A small helical binder faces a mixed chemical problem at this site on ThyX, a thymidylate synthase from Chloroflexota. The target offers a helix with several exposed alanines, a neighbouring strand and loop bearing hydrophobic side chains, and a rim of acidic and basic groups. The binder must cover the nonpolar surface while giving each nearby charge either a partner or access to water.

The target sequence, which may be one domain of the protein, is MNQGYNSIRFDSDRRRLRQGQVGFRVKDRFARYGEEGSVEVEVIRYPNEGDWTRCLFLARITQGSEKFAVPSESWRRKLIASEHSPARTLMFTIALWNVPYFVSVHLVRHKFGVEHYVKSQRSNPDRASVRQDAPVNHVMDLNLQALMNMARKRLCFHADPVTRRTMEAVKAAVCACDPIYRDFLNPDCVYRGGCYEFTSCGYYERRLAEKARERGS

The starting minibinder, with 64 residues in three helices, is MDEEKIERLKTYMAYLYDLAYLRGIKITPEEIYKKLSEFLNEEERKDAKEGYKLFKKYVKRVDR

In silico complex, binder last:
């Protein structure tokens, strides 16, 4: 039996943190990180219809008009693709439960549009002896642009593999909440339309070939 | 029927589907639903059946 399906966690104790939206806590069932099991990702908050209505209002204000409506999927896609400032009003709260310490260290380097909440090792007198893979709990409160920027750096196959797999779980969890983000949480090569790394892993070319076959179906 | 649980079961199946896709793991929506159901009691399976209907709608949206 596939071990990835052997348990499902429902954390109703967090209902208060998810007021006005549905949040999820999920375990990465397809990856093994040694003996400690897997990182758990929780989307505590993601943009609801009210947040999108506000985003549309703010975007229209910059065009000299007012509009209070739930924007269409087409409008939302255009807004995300534009990377214009109203997209920065769309907020996520994402928890990484039991993530290896070195992954948390990688993620805190993303500073713009994100606030990180993780137990500091600065006050730990034994911090020099702390294993780099020791589990920590890391919560991020970030806007959509910051999430896209983080995905661009950390979904690349040249990124640290454990950090990449953590970001894959983050992307899957966010997309399960709302699939609109699927086309916009991509490594740099997809965003740029080509790999600019010194040594290409071939990811972009394989994705193009896969898309071409899907359209020919 | 517990609407909150139905939505959580749908979202969990959607998560597994997207994660499998990202990692090149070949699995069908029905296989995900079947394997999830093996770990549920009878009452939870009723909610999962409703969640599966929502999950199939999600799959059609993301696969086009």
């Amino acid at each position: 039996m596939n071990q990835g399906y052997n348990s499902i966690r429902f954390d109703s104790d967090r209902r208060r943190l998810r007021q006005g939206q549905v949040g999820f806590r999920v375990k990465d069932r397809f990856a093994r990180y040694g003996e400690e099991g897997s990182v758990e990702v929780e989307v505590i908050r993601y943009p609801n219809e009210g947040d999108w209505t506000r985003c549309l209002f703010l975007a229209r204000i910059t065009q000299g008009s007012e509009k209070f409506a739930v924007p269409s999927e087409s409008w939302r896609r255009k807004l995300i693709a534009s990377e214009h400032s109203p997209a920065r009003t769309l907020m996520f709260t994402i928890a990484l439960w039991n993530v290896p310490y070195f992954v948390s260290v990688h993620l805190v380097r993303h500073k713009f549009g994100v606030e990180h909440y993780v137990k500091s090792q600065r006050s730990n007198p034994d911090r020099a002896s702390v294993r780099q893979d020791a589990p920590v709990n890391h919560v991020m409160d970030l806007n959509l642009q910051a999430l896209m920027n983080m995905a661009r750096k950390r979904l690349c196959f040249h990124a640290d593999p454990v950090t990449r797999r953590t970001m894959e779980a983050v992307k899957a969890a966010v997309c399960a909440c709302d699939p609109i983000y699927r086309d916009f949480l991509n490594p740099d090569c997809v965003y740029r339309g080509g790999c600019y790394e010194f040594t290409s892993c071939g990811y972009y070319e394989r994705r193009l070939a896969e898309k071409a076959r899907e359209r020919g179906s | 029927m517990d609407e909150e649980k139905i939505e959580r079961l749908k979202t969990y199946m959607a998560y597994l589907y997207d994660l499998a896709y990202l990692r090149g793991i070949k699995i069908t929506p029905e296989e995900i639903y079947k394997k999830l159901s093996e770990f549920l009691n009878e009452e939870e399976r009723k909610d999962a059946k409703e969640g599966y209907k929502l999950f199939k709608k999600y799959v059609k949206r993301v696969d086009r």

All structures and changes in binding described here are computed, not measured. Each round alters the best design so far, called the template. The residues changed are always the binder's, and the partners they touch are the target's.

The first round makes Thr11→Ile/Tyr12→Gln in helix 1. Thr11 rests against the target's Phe24 and Ala176, while Tyr12 touches Ile8 and Val26 and hydrogen-bonds to Arg29. The variant looks like a better binder in the prediction and becomes the template. The binder shifts, with Ile11 against the target's Ile8 and Ala176 and Gln12 only grazing Leu17. Replacing a hydroxyl with hydrocarbon plausibly suits this nonpolar patch, although the two changes cannot be judged separately.

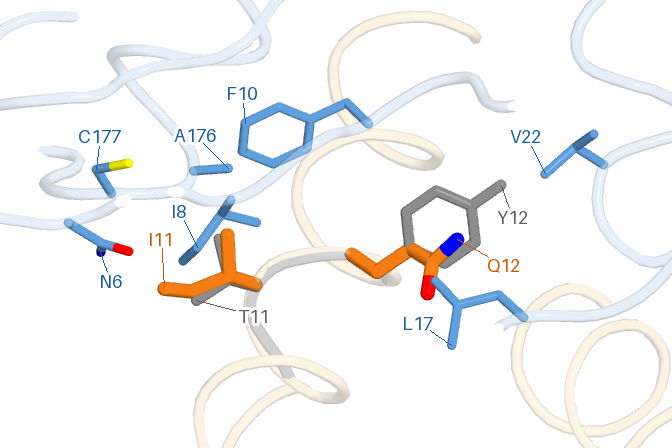
Thr11→Ile/Tyr12→Gln near the target's Ile8, Leu17 and Ala176, with the old binder laid onto the new pose, old side chains gray, new ones orange and target residues blue. In every panel, a dashed line is a polar contact in that particular model; the description keeps to bonds found in a majority of the models.

The second round makes Leu22→Lys/Tyr58→Trp. Leu22, in helix 1, lies against Glu168 and Lys171. Tyr58, in helix 3, covers Cys175, Ala176 and Pro179 and hydrogen-bonds to the Cys175 backbone. Here the changes sharply lower predicted binding, and no reliable complex emerges. Lysine may be repelled by Lys171, or the larger indole may fit poorly.

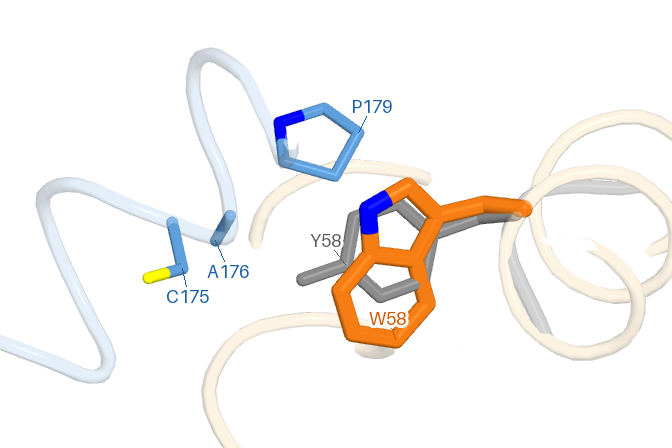
Tyr58→Trp laid onto the template's pose, beside the target's Cys175, Ala176 and Pro179.

The third round makes Asp18→Lys/Glu44→Arg. Asp18, in helix 1, touches Ala172 and forms a salt bridge with Arg182, whereas Glu44, in helix 3, only brushes Arg16. After these changes, the predicted affinity is much lower, and the binder cannot be placed with confidence. Both reverse a charge near a target arginine, so repulsion is a likely cause.

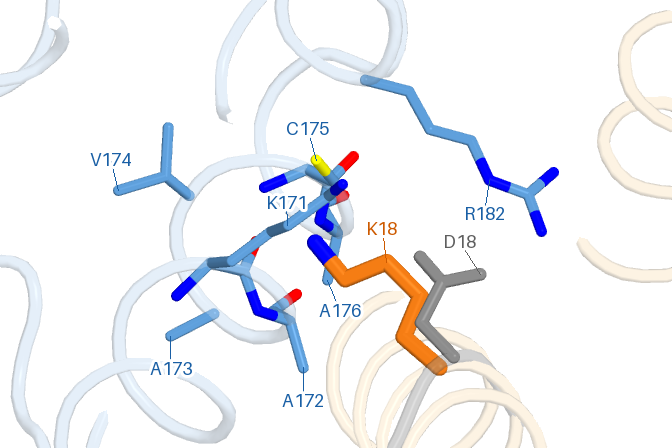
Asp18→Lys laid onto the template's pose, near the target's Ala172 and Arg182.

The fourth round makes Leu22→Lys/Arg61→Gln. Leu22 contacts Glu168 and Lys171, and Arg61, in helix 3, pairs with Glu73 and leans on Pro179. If the binder undergoes these changes, its complex is expected to form far less readily. The model finds no dependable arrangement. Neutral glutamine cannot keep the salt bridge, and lysine again brings charge to a position that may need hydrocarbon.

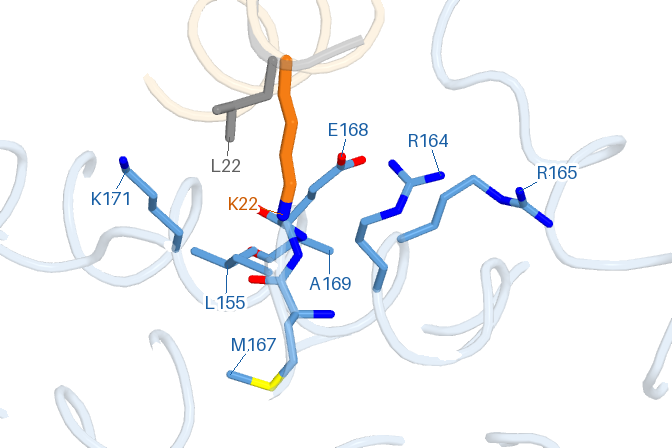
Leu22→Lys laid onto the template's pose, near the target's Glu168 and Lys171.

The fifth round makes Leu22→Ala/Arg64→Asn. Leu22 sits on Glu168 and Lys171, while the terminal Arg64 lies near the like-charged Arg77. The variant looks like a far worse binder in the model, and its placement is uncertain. Removing a repulsion ought to help, so suspicion falls on alanine, which is probably too short to cover the aliphatic stems of the two target side chains.

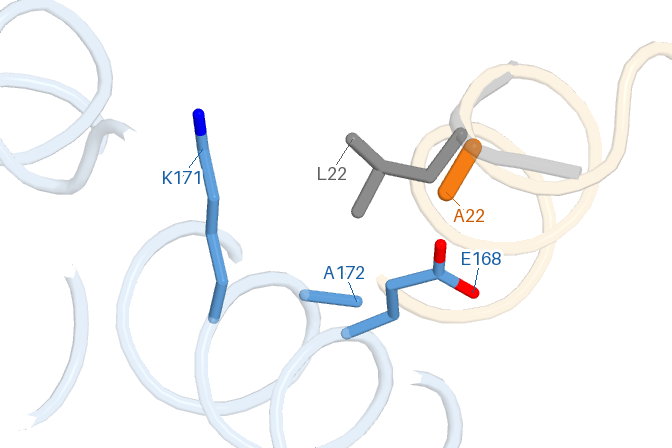
Leu22→Ala laid onto the template's pose, beside the target's Glu168, Lys171 and Ala172.

The sixth round makes Leu22→Met/Arg61→Lys, at the contacts with Glu168 and Lys171 and with Glu73 and Pro179, respectively. Here the pair lowers predicted binding. Met22 keeps leucine's partners and adds Ala172, Lys61 keeps both of arginine's, and the binder shifts, taking its Arg64 away from Arg77. These contacts do not explain the decline.

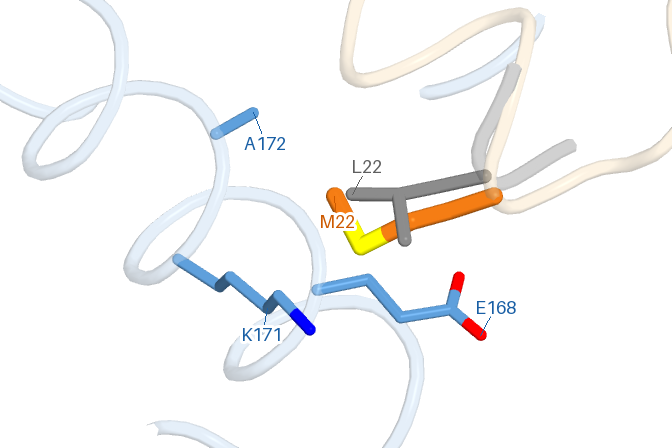
Leu22→Met with the target's Glu168, Lys171 and Ala172.

The seventh round makes Leu19→Met/Arg61→His. Leu19, in helix 1, nestles against Glu168, Ala169 and Ala172, and Arg61 bridges to Glu73. After these changes, the computed affinity is much lower, with no trustworthy binding geometry. Histidine is short and mostly neutral, making it a doubtful partner for Glu73, and flexible methionine may fill leucine's space less well.

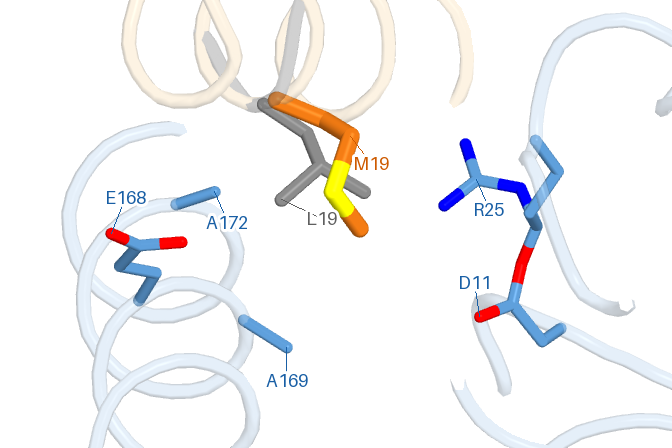
Leu19→Met laid onto the template's pose, near the target's Glu168, Ala169 and Ala172.

The eighth round makes Tyr15→Trp/Arg64→Asp. Tyr15, in helix 1, lies across Ala169, Ala172 and Ala173, and Arg64 remains close to Arg77. With these changes, the complex is predicted to form far less readily, and its structure is left undetermined. Aspartate should suit a neighbouring arginine, so the likelier trouble is a tryptophan too bulky for the alanine surface.

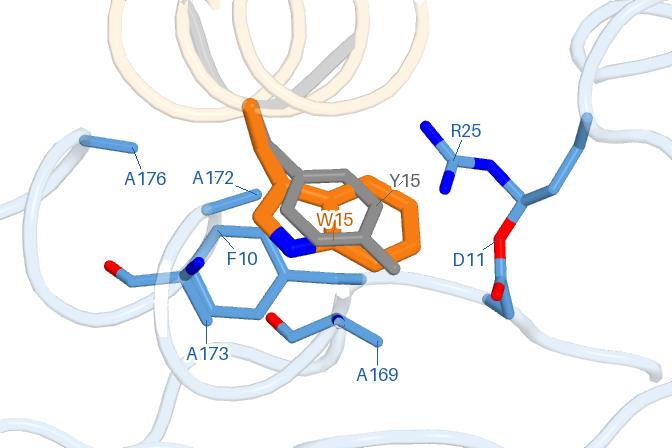
Tyr15→Trp laid onto the template's pose, over the target's Ala169, Ala172 and Ala173.

The ninth round makes Phe39→Glu/Arg61→Lys. Phe39, in helix 2, touches Gln19, and Arg61 meets Glu73 and Pro179. The variant looks like a better binder in the prediction and becomes the template. The binder shifts, Glu39 forms a salt bridge with Arg29, Lys61 retains both partners, and the binder's Arg64 leaves Arg77. The new ion pair is a plausible source of the gain. Since lysine is acceptable here, methionine becomes the stronger suspect in the sixth round.

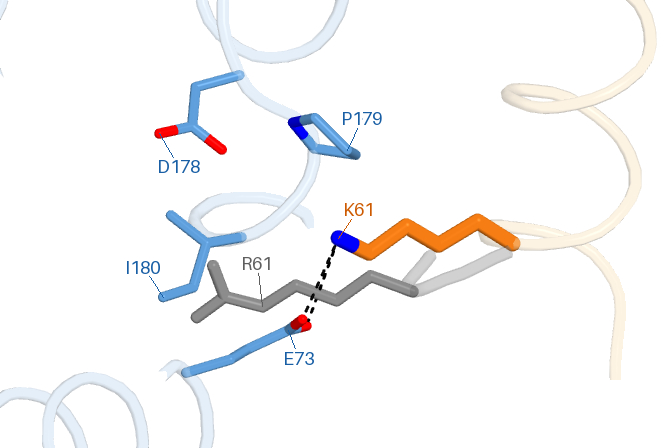
Arg61→Lys beside the target's Glu73 and Pro179.

The tenth round makes Glu7→Met/Ala20→Val in helix 1. Glu7 makes only glancing contact with Phe24, and Ala20 sits against Phe30. Here the changes greatly lower predicted binding. Neither new residue holds a lasting contact, and the binder moves. Its Lys10 gains a hydrogen bond to the Ala176 backbone and its Tyr21 reaches Arg182, but its Arg23 loses a hydrogen bond to the Arg165 backbone. Branched valine, a poorer helix former, may not fit where alanine does.

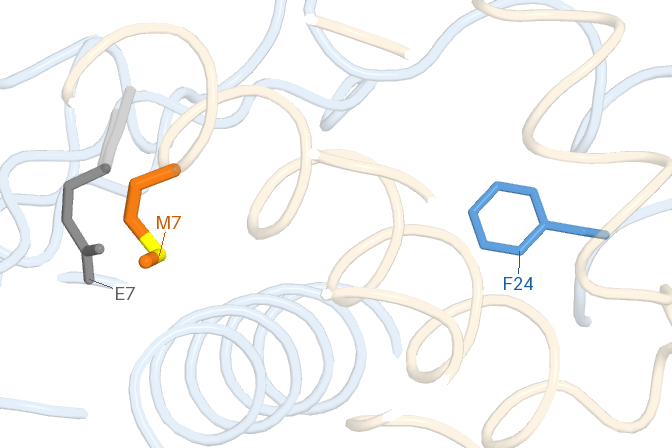
Glu7→Met with the target's Phe24.

The eleventh round makes Tyr58→Trp/Arg64→Trp. Tyr58 occupies the Cys175, Ala176 and Pro179 patch, and Arg64 now pairs with Glu214. After these changes, the predicted affinity is far lower. Trp58 keeps the backbone hydrogen bond but no longer packs against Cys175, and Trp64 finds no stable partner. The binder's Tyr15 gains Asp28, while its Lys61 loses Glu73 and Pro179. Two bulky rings apparently unsettle this end of the interface, at the cost of two salt bridges.

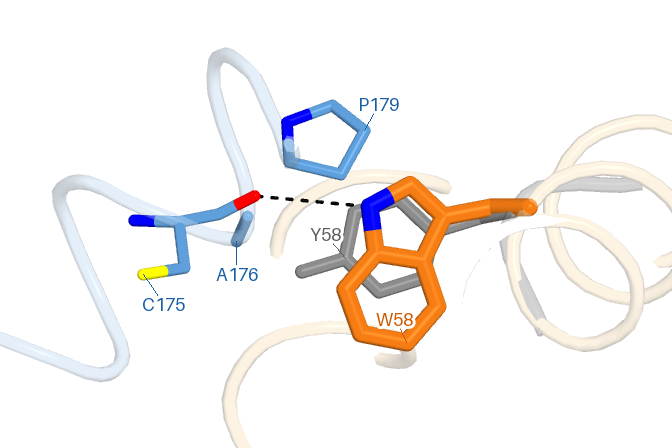
Tyr58→Trp against the target's Cys175, Ala176 and Pro179.

The twelfth round makes Leu19→Ala/Leu22→Phe. Leu19 now spans Asp28, Phe30, Glu168 and Ala172, and Leu22 meets Glu168 and Lys171. If the binder undergoes these changes, its complex is expected to form much less readily. Ala19 reaches only Phe30, which the binder's Arg23 also comes to touch, and Phe22 trades Glu168 for Ala172 and Arg182. Shrinking residue 19 probably leaves a gap that a ring one turn away cannot fill.

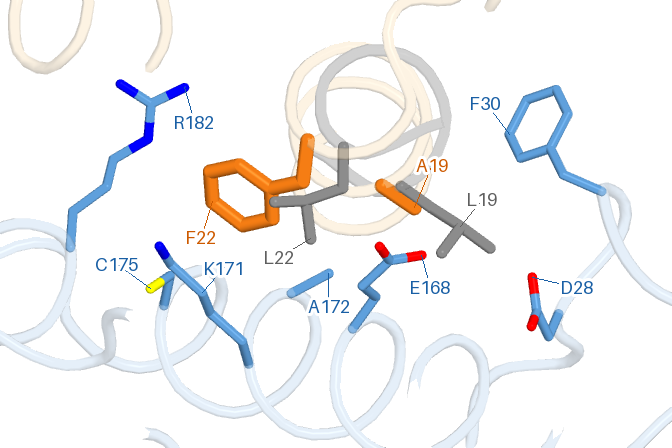
Leu19→Ala/Leu22→Phe among the target's Phe30, Glu168, Lys171, Ala172 and Arg182.

The thirteenth round makes Leu22→Met/Arg23→Asn. Leu22 has its usual partners, Glu168 and Lys171. Arg23, in helix 1, bridges Asp28 and Glu168 and hydrogen-bonds to the backbone of Arg165, despite lying against that residue's like charge. The variant looks like a far worse binder in the model, which cannot dock it convincingly. Asparagine presumably lacks the reach and charge for this network, and methionine may add to the cost.

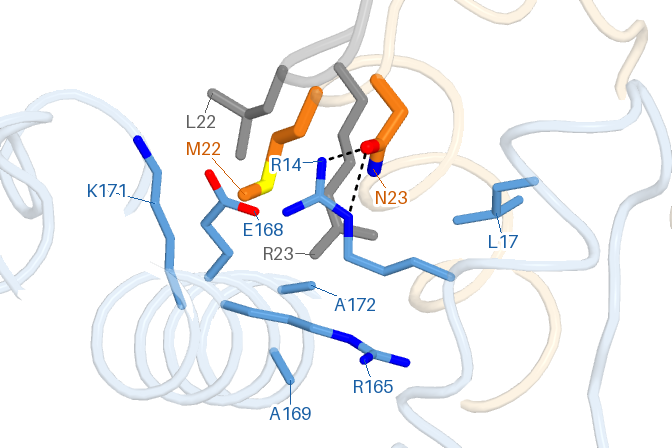
Leu22→Met/Arg23→Asn near the target's Arg165, Glu168 and Lys171.

The fourteenth round makes Glu4→Gln/Tyr58→Ile. Glu4, in helix 1, forms salt bridges with the target's Arg15 and Arg18, and Tyr58 both covers its patch and bonds to the Cys175 backbone. Here the pair steeply lowers predicted binding, leaving no credible bound structure. Glutamine lacks the charge and isoleucine the ring and hydroxyl, and either loss could be responsible.

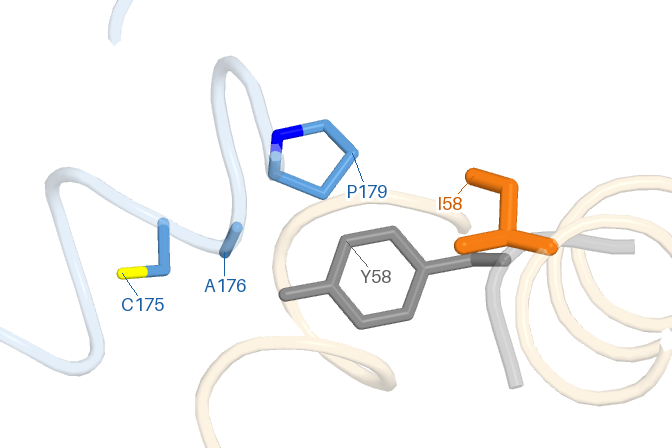
Tyr58→Ile laid onto the template's pose, beside the target's Cys175, Ala176 and Pro179.

The fifteenth round makes Arg8→Gln/Asp18→Glu in helix 1. Arg8 rests on Phe24, and Asp18 touches Ala172 and pairs with Arg182. After these changes, the predicted affinity is higher, and the variant becomes the template. Gln8 contacts the target's Phe10 and Val22 and hydrogen-bonds to the Gly23 backbone. Glu18 keeps aspartate's interactions and also packs against Cys175 and Arg182, which the binder's Tyr21 now touches too. A neutral amide may suit the nonpolar patch, while glutamate's extra methylene probably adds packing without sacrificing charge.

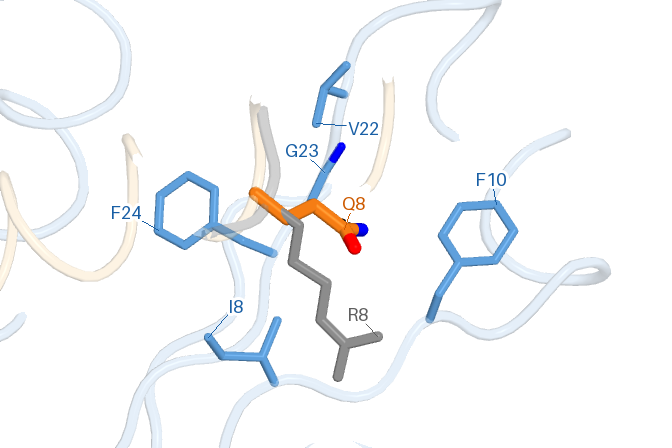
Arg8→Gln among the target's Phe10, Val22, Gly23 and Phe24.

The sixteenth round makes Arg23→Lys/Ile25→Leu. Arg23 links Asp28, Glu168 and the Arg165 backbone, and Ile25, in the following loop, lies on Phe30. With these changes, the complex is predicted to form far less readily. Lys23 keeps only Glu168, and Leu25 has no persistent partner. The binder shifts, so that its Tyr15 gains Phe24 but its Glu4, Glu7 and Gln8 lose Arg15, Val22 and Phe10, respectively. A single ammonium group seems unable to replace a guanidinium that serves several partners.

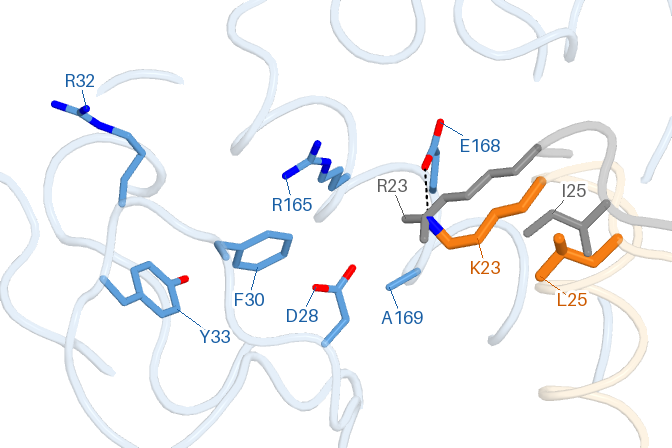
Arg23→Lys/Ile25→Leu near the target's Asp28, Phe30, Arg165 and Glu168.

The seventeenth round makes Arg23→Tyr/Ile25→Met, at the same acidic cluster and Phe30 contact. The variant looks like a far worse binder in the prediction, and no well-defined complex results. Tyrosine cannot form salt bridges, which likely matters, although the change at residue 25 may contribute.

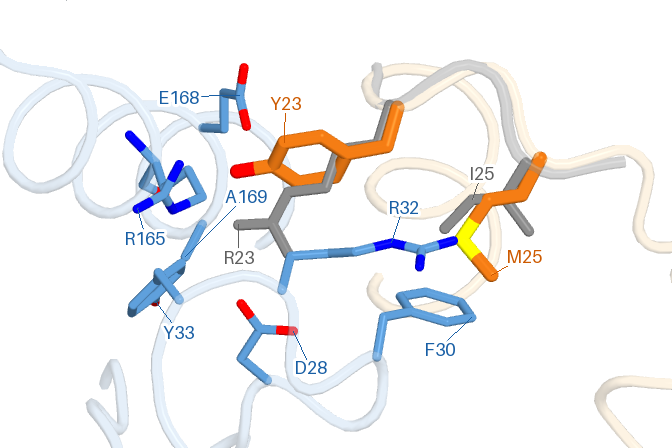
Arg23→Tyr/Ile25→Met laid onto the template's pose, near the target's Asp28, Phe30 and Glu168.

The best design comes from the fifteenth round and carries Arg8→Gln/Thr11→Ile/Tyr12→Gln/Asp18→Glu/Phe39→Glu/Arg61→Lys. It is predicted to bind far better than the starting design, and its interface is modelled with confidence. In this complex, the binder's Ile11 lies on Phe24, and its Gln12 on the target's Ile8 and Val26.

Its sequence is MDEEKIEQLKIQMAYLYELAYLRGIKITPEEIYKKLSEELNEEERKDAKEGYKLFKKYVKKVDR

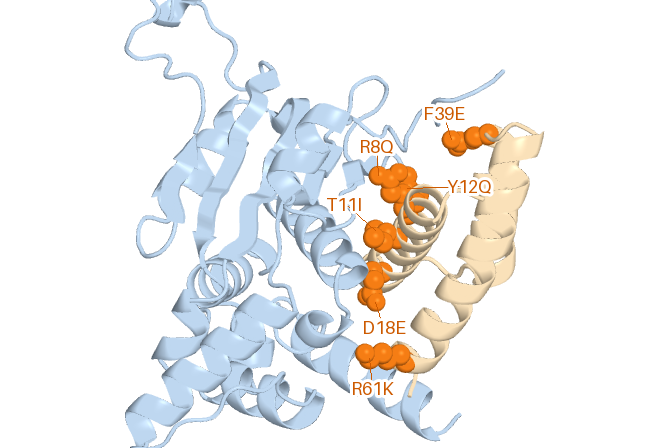
The whole final complex, with the target pale blue, the binder pale orange and the side chains that differ from the start as orange spheres.

For this target, the predictions favor a closely fitted nonpolar face on the binder's first helix: Ile11 by the target's Phe24, Tyr15 and Leu19 over its alanine-rich helix, and Leu22 along Glu168 and Lys171. The binder's Ala20 and Ile25 meet Phe30, its Gln8 and Tyr58 bond to the target's backbone, and Tyr58 also covers Ala176 and Pro179. Around this core they favor matched charges, with binder glutamates at 4, 18 and 39 facing the target's Arg15, Arg182 and Arg29, arginine at 23 for Asp28 and Glu168, and a long cation at 61 for Glu73.

The predictions disfavor variants that lose or reverse these charges, put tryptophan at binder position 15 or 58, or replace Leu19, Leu22 or Arg23, even with similar residues. Because every change is tested as part of a pair, these preferences remain inferences.